The starting design is a 121-residue nanobody (VHH) that sits against a largely helical face of a helix-turn-helix domain-containing protein from Lactobacillus. All structures and binding effects here are computed, and none is measured.

Target sequence: MKIGQALKEERQKLGLTQEQMIKGIINKGHYSKIERGLESTSIDTLFRILLKHHIDISDFFNKVKDN

Starting design: QVQLVESGGGSVQAGGSLRLSCAASGVIDRLLFMGWFRQAPGKQREFVAAIIWRSGRTYYADSVKGRFTITRDNAKNTMYLQMDSLKPEDTAVYYCNAIERDSSGNFRDYWGQGTQVTVSS

Structure prediction before any mutation:
């Protein structure tokens, strides 16, 4: 699974808008492109998003390792 | 492949300190981060701390922030978790974790064997 798809799935599980997912981290336009696989994200940005929403980092990367 | 070897667990009284170590070996040039997770009996595994391999930036769970410090020794490829002001709720098995992006672009995770930390009141 691609990083963008995995982020979208976690966001939808939590019932969050894109803006709520990334508030205070990056802008919504960037995040929308990341979810669609049109832009990459730094590992620092990814950690900030996952930690903000208490998403298990190891479980997340298990979802994306079969890319 | 990456191998992780943990050490430093044990028993202490509340308010005490422990230092965990995790030595990484093998092909480590593609590591994205290393971190610590913990699991208490009957609970889900939870994130404790991580260090981003390239930048050195650190992240902490709110429950340990200000008490735990993650560091790394680049010469030894070893990550440390200094645990100060320990509380009984810190009792758990602590796992070292590493994630890499391999040469094919796939993410791979690696886990240590776990080390028991017990904090008595």
């Amino acid at each position: 699974m691609k990083i963008g798809q995995a982020l979208k799935e976690e966001r939808q599980k939590l019932g969050l808008t894109q803006e709520q997912m990334i508030k205070g981290i990056i802008n919504k336009g960037h995040y929308s492109k990341i979810e669609r696989g049109l832009e990459s994200t730094s590992i620092d940005t990814l950690f900030r998003i996952l930690l903000k929403h208490h998403i298990d980092i190891s479980d997340f990367f298990n979802k994306v390792k079969d890319n | 492949q990456v191998q992780l070897v943990e050490s430093g667990g044990g028993s202490v009284q509340a308010g005490g300190s422990l230092r965990l170590s995790c030595a990484a070996s093998g092909v480590i040039d593609r590591l994205l981060f290393m971190g610590w997770f913990r699991q208490a009996p009957g609970k889900q595994r939870e994130f404790v701390a991580a260090i981003i391999w390239r930048s050195g930036r650190t992240y902490y769970a709110d429950s340990v922030k200000g008490r735990f410090t993650i560091t790394r020794d680049n010469a030894k490829n070893t990550m440390y978790l200094q645990m100060d002001s320990l509380k009984p709720e810190d009792t758990a098995v602590y796992y070292c974790n590493a994630i890499e992006r391999d040469s094919s672009g796939n993410f791979r995770d690696y886990w240590g064997q776990g080390t028991q930390v017990t904090v008595s009141s």

Numbering runs sequentially along each chain, without an antibody scheme. Residues belong to the binder unless marked as the target's.

F33 in CDR1 and A50, I52 and Y59 in CDR2 surround target F47. Y59 also hydrogen-bonds to target D44, while R57 lies near the like-charged target R48. In CDR3, I99 meets target F61, F107 covers target I3, F61, V64 and K65, and D109 forms a salt bridge with target K65. From the framework, F37, W111 and the binder's own F47 together cover target L51, I57 and S58, and R45 pairs with target D56 and D59.

## Variant 1

The F33Y+I99L variant will presumably bind much more strongly than the starting design. The ring at 33 keeps target F47 and I57 but trades target F61 for I43. L99 stays against target F61, and R45 loses its salt bridge to target D56. A better fit to the hydrophobic face is plausible, though either change could be responsible. This becomes the parent sequence.

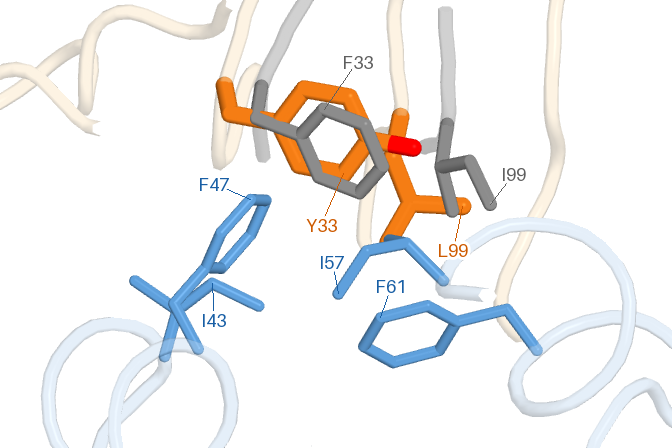
F33Y+I99L beside target I43, F47, I57 and F61, with old side chains gray, new ones orange and target residues blue. These views use one predicted model apiece and draw its polar contacts as dashes; the description keeps to bonds found in a majority of the models.

## Variant 2

For R57K+F107N, the predicted binding verdict is strongly unfavorable. In the parent, R57 forms a salt bridge with target D44, which K57 only grazes. N107 replaces ring contacts to target I3, F61 and V64 with backbone hydrogen bonds to the latter two. Y33 and F37 also lose contacts, while R45 and D109 gain polar ones. The new bonds probably cannot repay the lost hydrophobic burial.

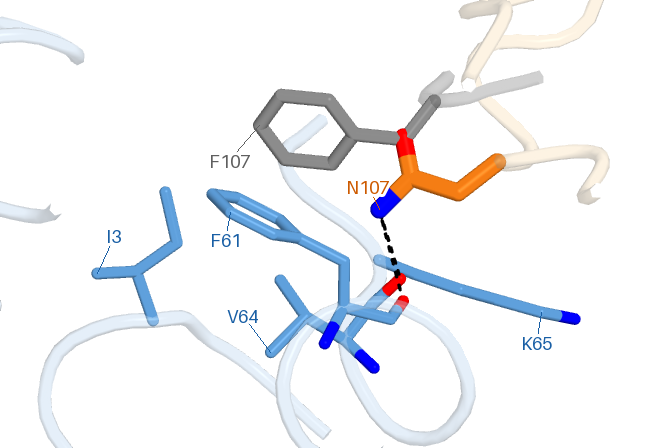
F107N beside target I3, F61, V64 and K65.

## Variant 3

With N106R+F107Y, predicted affinity stays about where it was. R106 reaches target D66 and N67, whereas N106 has no regular partner. Y107 keeps the phenylalanine's contacts and adds target K65. The extra peripheral contacts seem worth little, and the parent sequence stands.

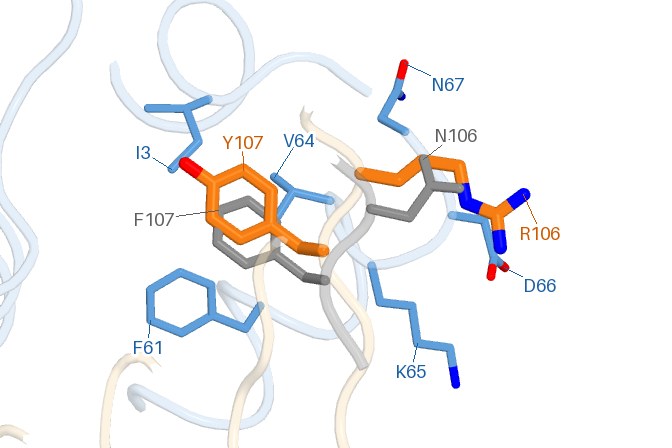
N106R+F107Y beside target I3, F61, V64, K65, D66 and N67.

## Variant 4

My read on I52N+F107W: probably a large loss in affinity. In the parent, I52 lies against target I43, D44 and F47, and F107 against target I3, F61 and V64. The variant cannot be placed reliably, so its contacts are unknown. Asparagine may be too polar for its site, or tryptophan too bulky.

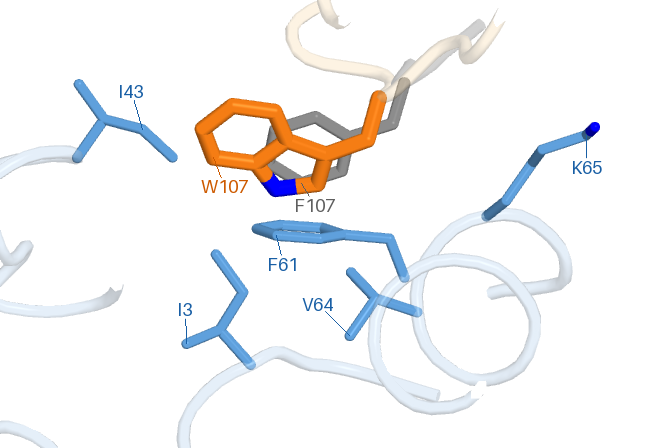
F107W beside target I3, I43, F61, V64 and K65.

## Variant 5

The Y59N+L99V pair sharply reduces predicted affinity. Y59 hydrogen-bonds to target D44 while spreading across target F47, R48 and L51, and L99 touches target F61. No dependable complex emerges for the variant, but both replacements are shorter and may fail to reach these partners.

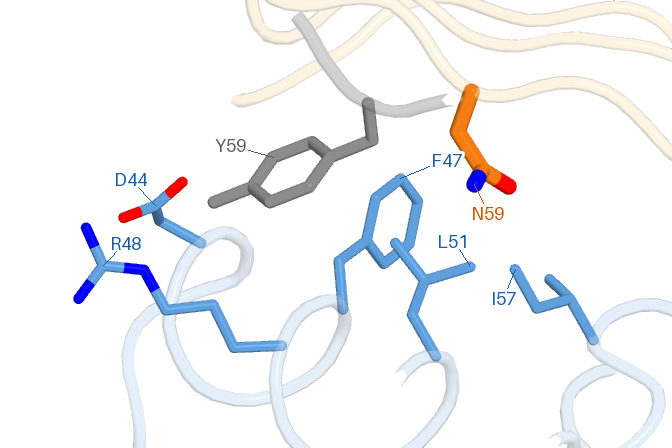
Y59N beside target D44, F47, R48, L51 and I57.

## Variant 6

Applied to this binder, S55T+N106Y is predicted to be neutral. S55 only brushes target D44, and T55 has no lasting contact. Y106 picks up target N67. Both positions seem too marginal here to matter, and neither change is kept.

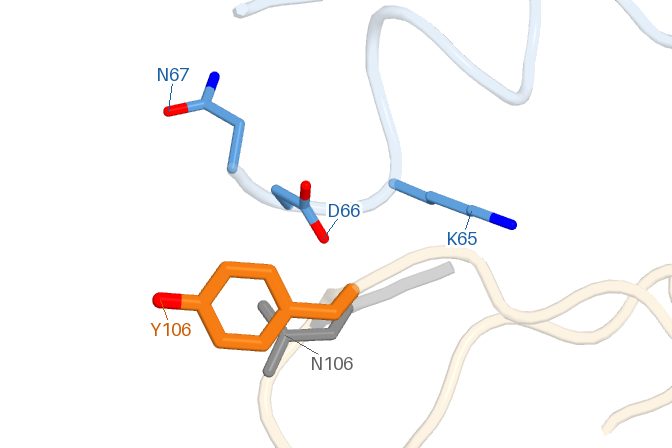
N106Y beside target K65, D66 and N67.

## Variant 7

The L32T+A50P variant is expected to bind far more weakly than the parent sequence. L32 normally rests on target I43 and A50 on target F47, but the variant's placement is uncertain. Proline may distort the strand leading into CDR2, and threonine offers less nonpolar surface than leucine.

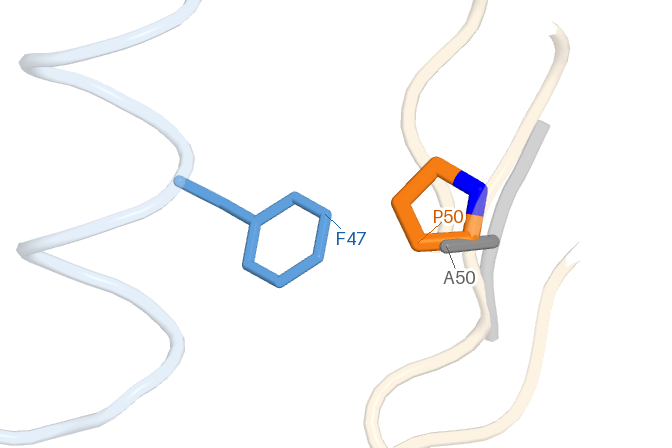
A50P beside target F47, with the variant laid onto the parent's pose.

## Variant 8

For R57N+F107Y, the computed binding verdict is favorable. N57 exchanges the salt bridge to target D44 for a hydrogen bond and close contact with that residue. Y107 covers target I3, F61 and V64 just as phenylalanine does. Removing a positive charge near target R48 may help, and F107Y also appears in a neutral pair in variant 3, but neither change is isolated. Both enter the parent sequence.

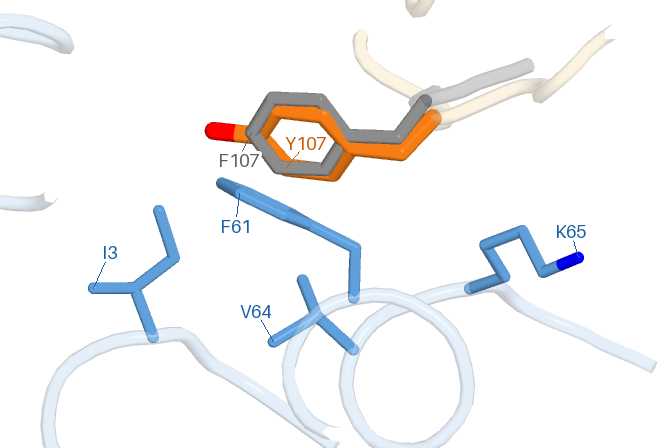
F107Y beside target I3, F61, V64 and K65.

## Variant 9

With Y33R+I52V, predicted affinity falls steeply. The parent's Y33 lies on target F47 and I57, with I52 on target I43, D44 and F47. The variant has no trustworthy bound structure. Placing a charge against this hydrophobic patch is a likely cost, and the smaller valine may add to it.

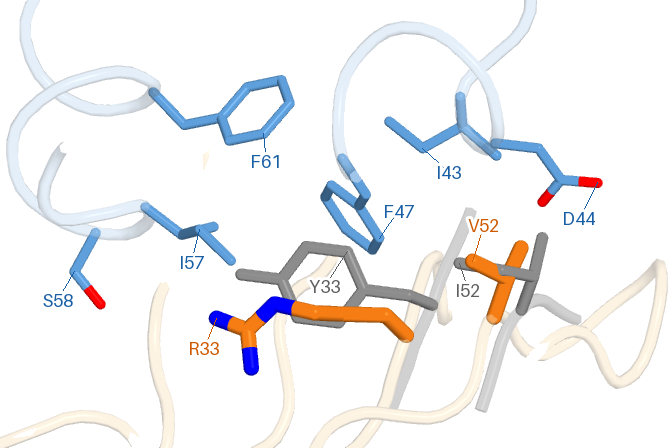
Y33R+I52V beside target I43, D44, F47, I57, S58 and F61.

## Variant 10

My read on L32G+L99D: probably a severe loss in affinity, going by the prediction. The two leucines contact target I43 and F61 respectively, and the variant finds no convincing binding position. Glycine removes one side chain altogether, while aspartate would likely have to shed water beside an aromatic ring.

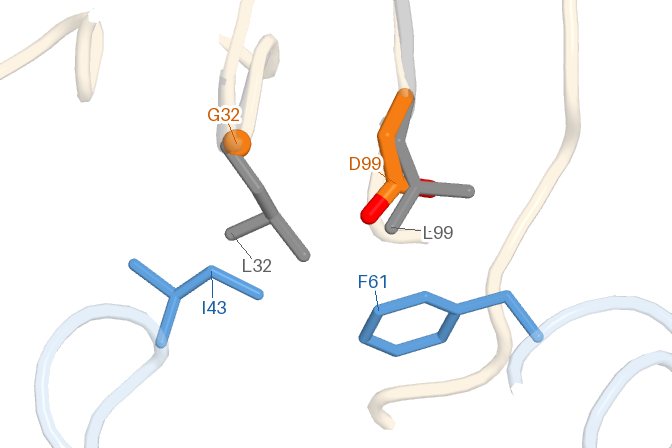
L32G+L99D beside target I43 and F61, with the variant laid onto the parent's pose.

## Variant 11

The L32K+Y107D pair greatly reduces modelled affinity. Charged side chains replace the leucine on target I43 and the ring on target I3, F61 and V64. The new contacts cannot be read with confidence, but these nonpolar partners presumably offer little to either charge.

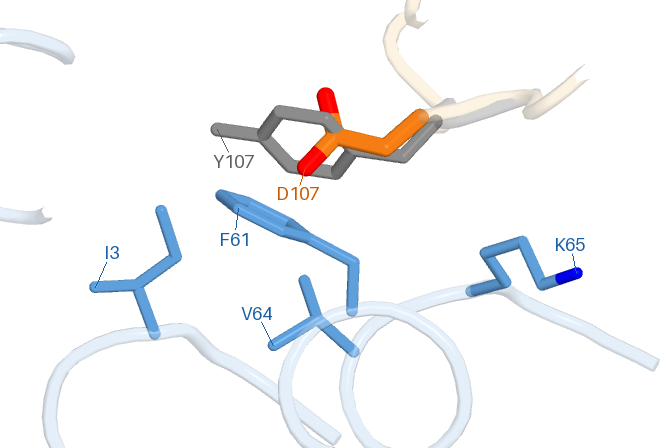
Y107D beside target I3, F61, V64 and K65, with the variant laid onto the parent's pose.

## Variant 12

Applied to this binder, Y33R+D109L is predicted to be highly detrimental. It removes the ring on target F47 and I57 along with the salt bridge to target K65, and no reliable complex results. Both variants containing R33 fare badly, which casts suspicion on the arginine without clearing L109.

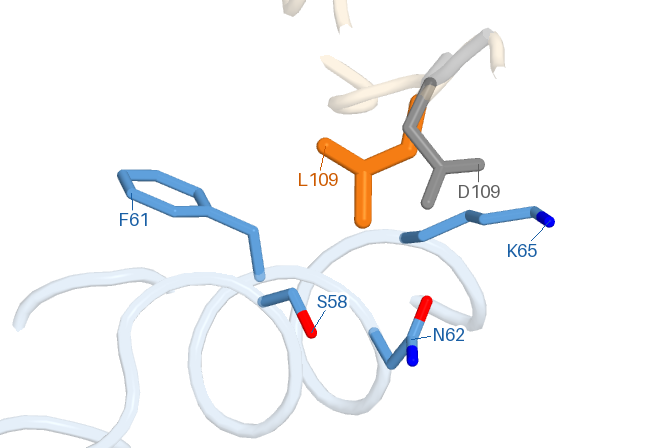
D109L beside target S58, F61, N62 and K65.

## Variant 13

The Y33F+I52V variant is expected to bind more weakly than the parent sequence. F33 keeps target F47, loses target I57 and gains target I43 and F61. V52 retains the isoleucine's partners. Elsewhere, R45, Y59 and Y107 lose interactions with target S58, R48 and F61 respectively, suggesting a shift in seating. Variant 9 shares V52 and suffers a larger loss, so phenylalanine appears to suit position 33 better than arginine.

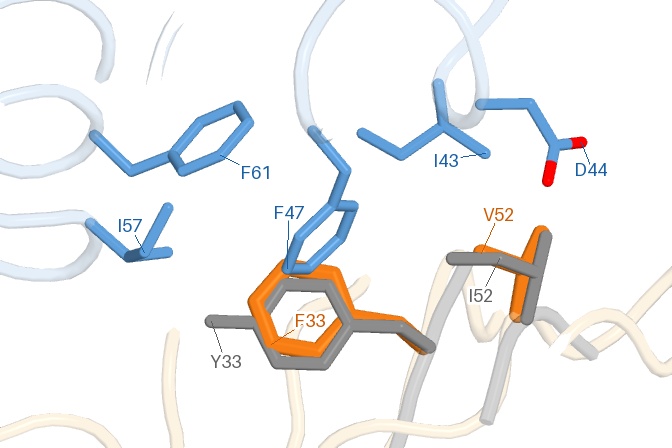
Y33F+I52V beside target I43, D44, F47, I57 and F61.

## Variant 14

For A50H+I52T, the predicted binding verdict is very unfavorable. A50 and I52 both touch target F47 in the parent, while the variant's arrangement is unresolved. Histidine may crowd that ring, and threonine makes its surroundings more polar.

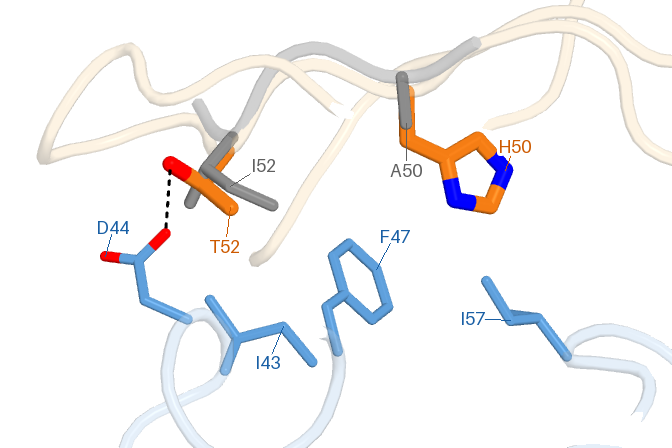
A50H+I52T beside target I43, D44, F47 and I57.

## Variant 15

With W53S+D109Q, predicted affinity rises. Position 53 has no consistent target contact before or after. Q109 gives up the salt bridge to target K65, hydrogen-bonds to target S58 (backbone included) and N62, and lies against target S58 and F61. The longer, neutral amide, able to donate and accept hydrogen bonds, seems well suited to this helix, although an indirect effect of S53 remains possible. Both changes carry forward.

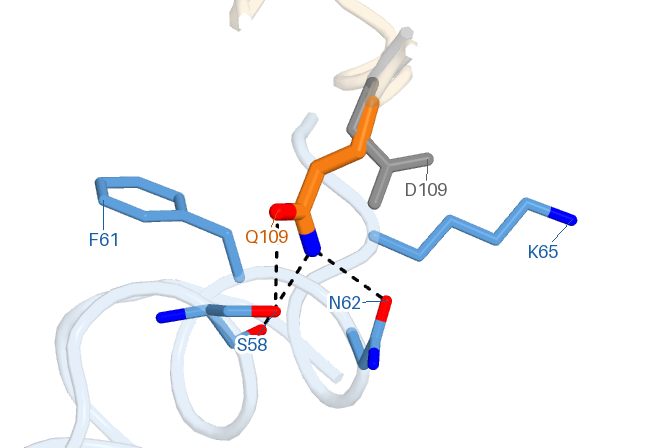
D109Q beside target S58, F61, N62 and K65.

## Variant 16

My read on S104Y+N106R: probably no real difference in predicted binding. Neither serine nor tyrosine at 104 engages the target steadily, and R106 only skims target N67. This stretch of CDR3 again looks peripheral, and the parent sequence stays.

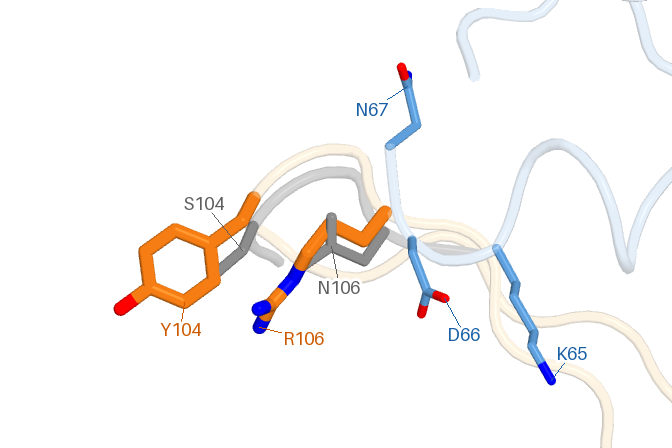
S104Y+N106R beside target K65, D66 and N67.

## Variant 17

The R101L+N106R pair strongly reduces predicted affinity. Position 101 has no stable target partner in either form, and R106 gains target D66. Y33 loses target I57 as F37 picks it up, and Q109 loses a hydrogen bond to target S58. Contacts at the changed positions do not explain the drop. Since R106 is tolerated in variants 3 and 16, R101 may be supporting the loop's shape.

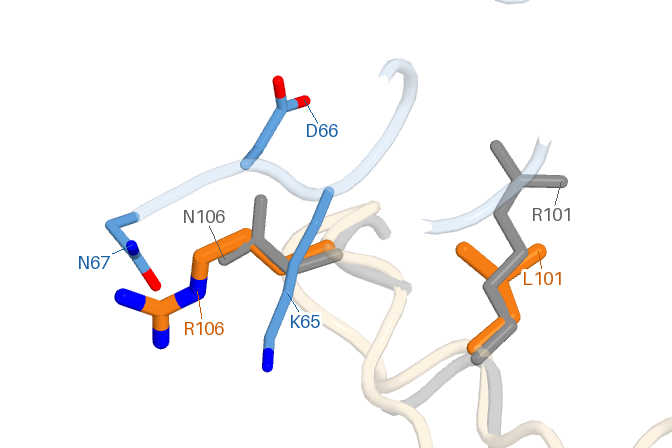
R101L+N106R beside target K65, D66 and N67.

## Variant 18

Applied to this binder, Y59L+R101K is predicted to be very detrimental. L59 still meets target F47 and R48 but loses target L51 and the hydrogen bond to target D44. K101, like R101, has no steady partner. Y33 and the binder's F47 also lose contacts, though R45 gains a salt bridge to target D59. Leucine probably cannot replace tyrosine's reach and hydroxyl, but the change at 101 may contribute too.

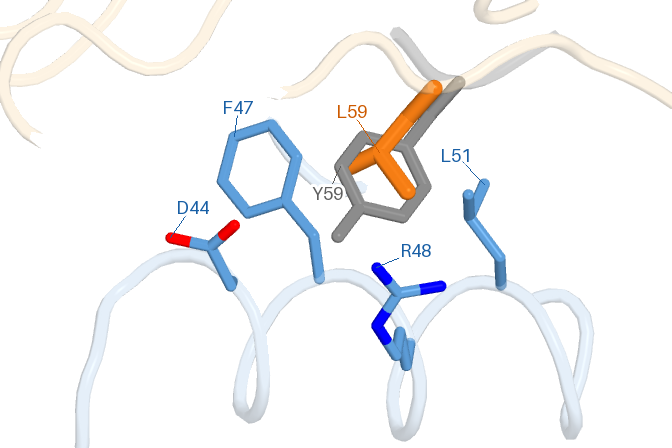
Y59L beside target D44, F47, R48 and L51.

## Variant 19

The L99I+Y107K variant is expected to bind much more weakly than the parent sequence. I99 keeps the contact with target F61. K107 only skirts target I3, V64 and K65, where tyrosine covers target I3, F61 and V64. Q109 also loses target F61 and a hydrogen bond to target S58. The missing ring is a likely cause, though restoring I99 may also cost something.

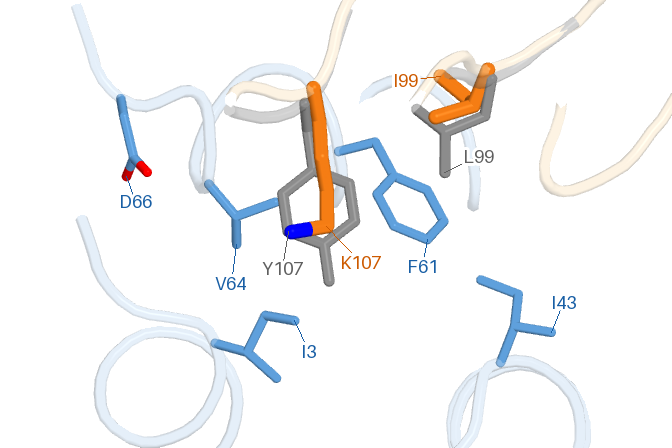
L99I+Y107K beside target I3, I43, F61, V64 and D66.

## The resulting design

The best design is variant 15, which carries F33Y+W53S+R57N+I99L+F107Y+D109Q. It is predicted to bind far better than the start, and its interface is modelled with confidence.

Final sequence: QVQLVESGGGSVQAGGSLRLSCAASGVIDRLLYMGWFRQAPGKQREFVAAIISRSGNTYYADSVKGRFTITRDNAKNTMYLQMDSLKPEDTAVYYCNALERDSSGNYRQYWGQGTQVTVSS

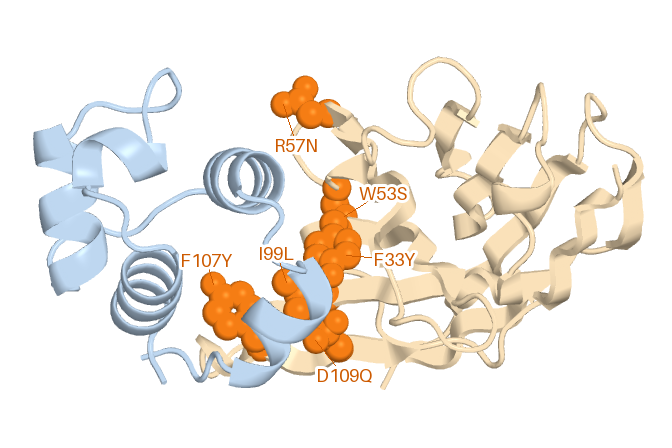
The whole final complex, with the target pale blue, the binder pale orange and side chains that differ from the start as orange spheres.

## What this target wants

The predictions favor close hydrophobic cover of two neighboring patches. Around target I43, F47 and I57, they favor tyrosine at 33, isoleucine at 52, a small alanine at 50 and probably leucine at 32, supported by the binder's framework F47. Around target I3, F61 and V64, they favor leucine at 99 and tyrosine or phenylalanine at 107.

At the borders, they favor neutral hydrogen-bonding side chains: N57 and Y59 toward target D44, and Q109 toward target S58 and N62. Y59 serves both purposes, since its ring also covers target F47 and L51. Added contacts from 106 to target D66 or N67 bring no evident benefit.

Because the changes come in pairs, these single-position preferences are inferences. With that caveat, the predictions argue against charged or small polar residues on the hydrophobic patches, proline or histidine at 50, tryptophan at 107, and shorter side chains at 59. They also favor keeping R101, even though it has no steady hold on the target.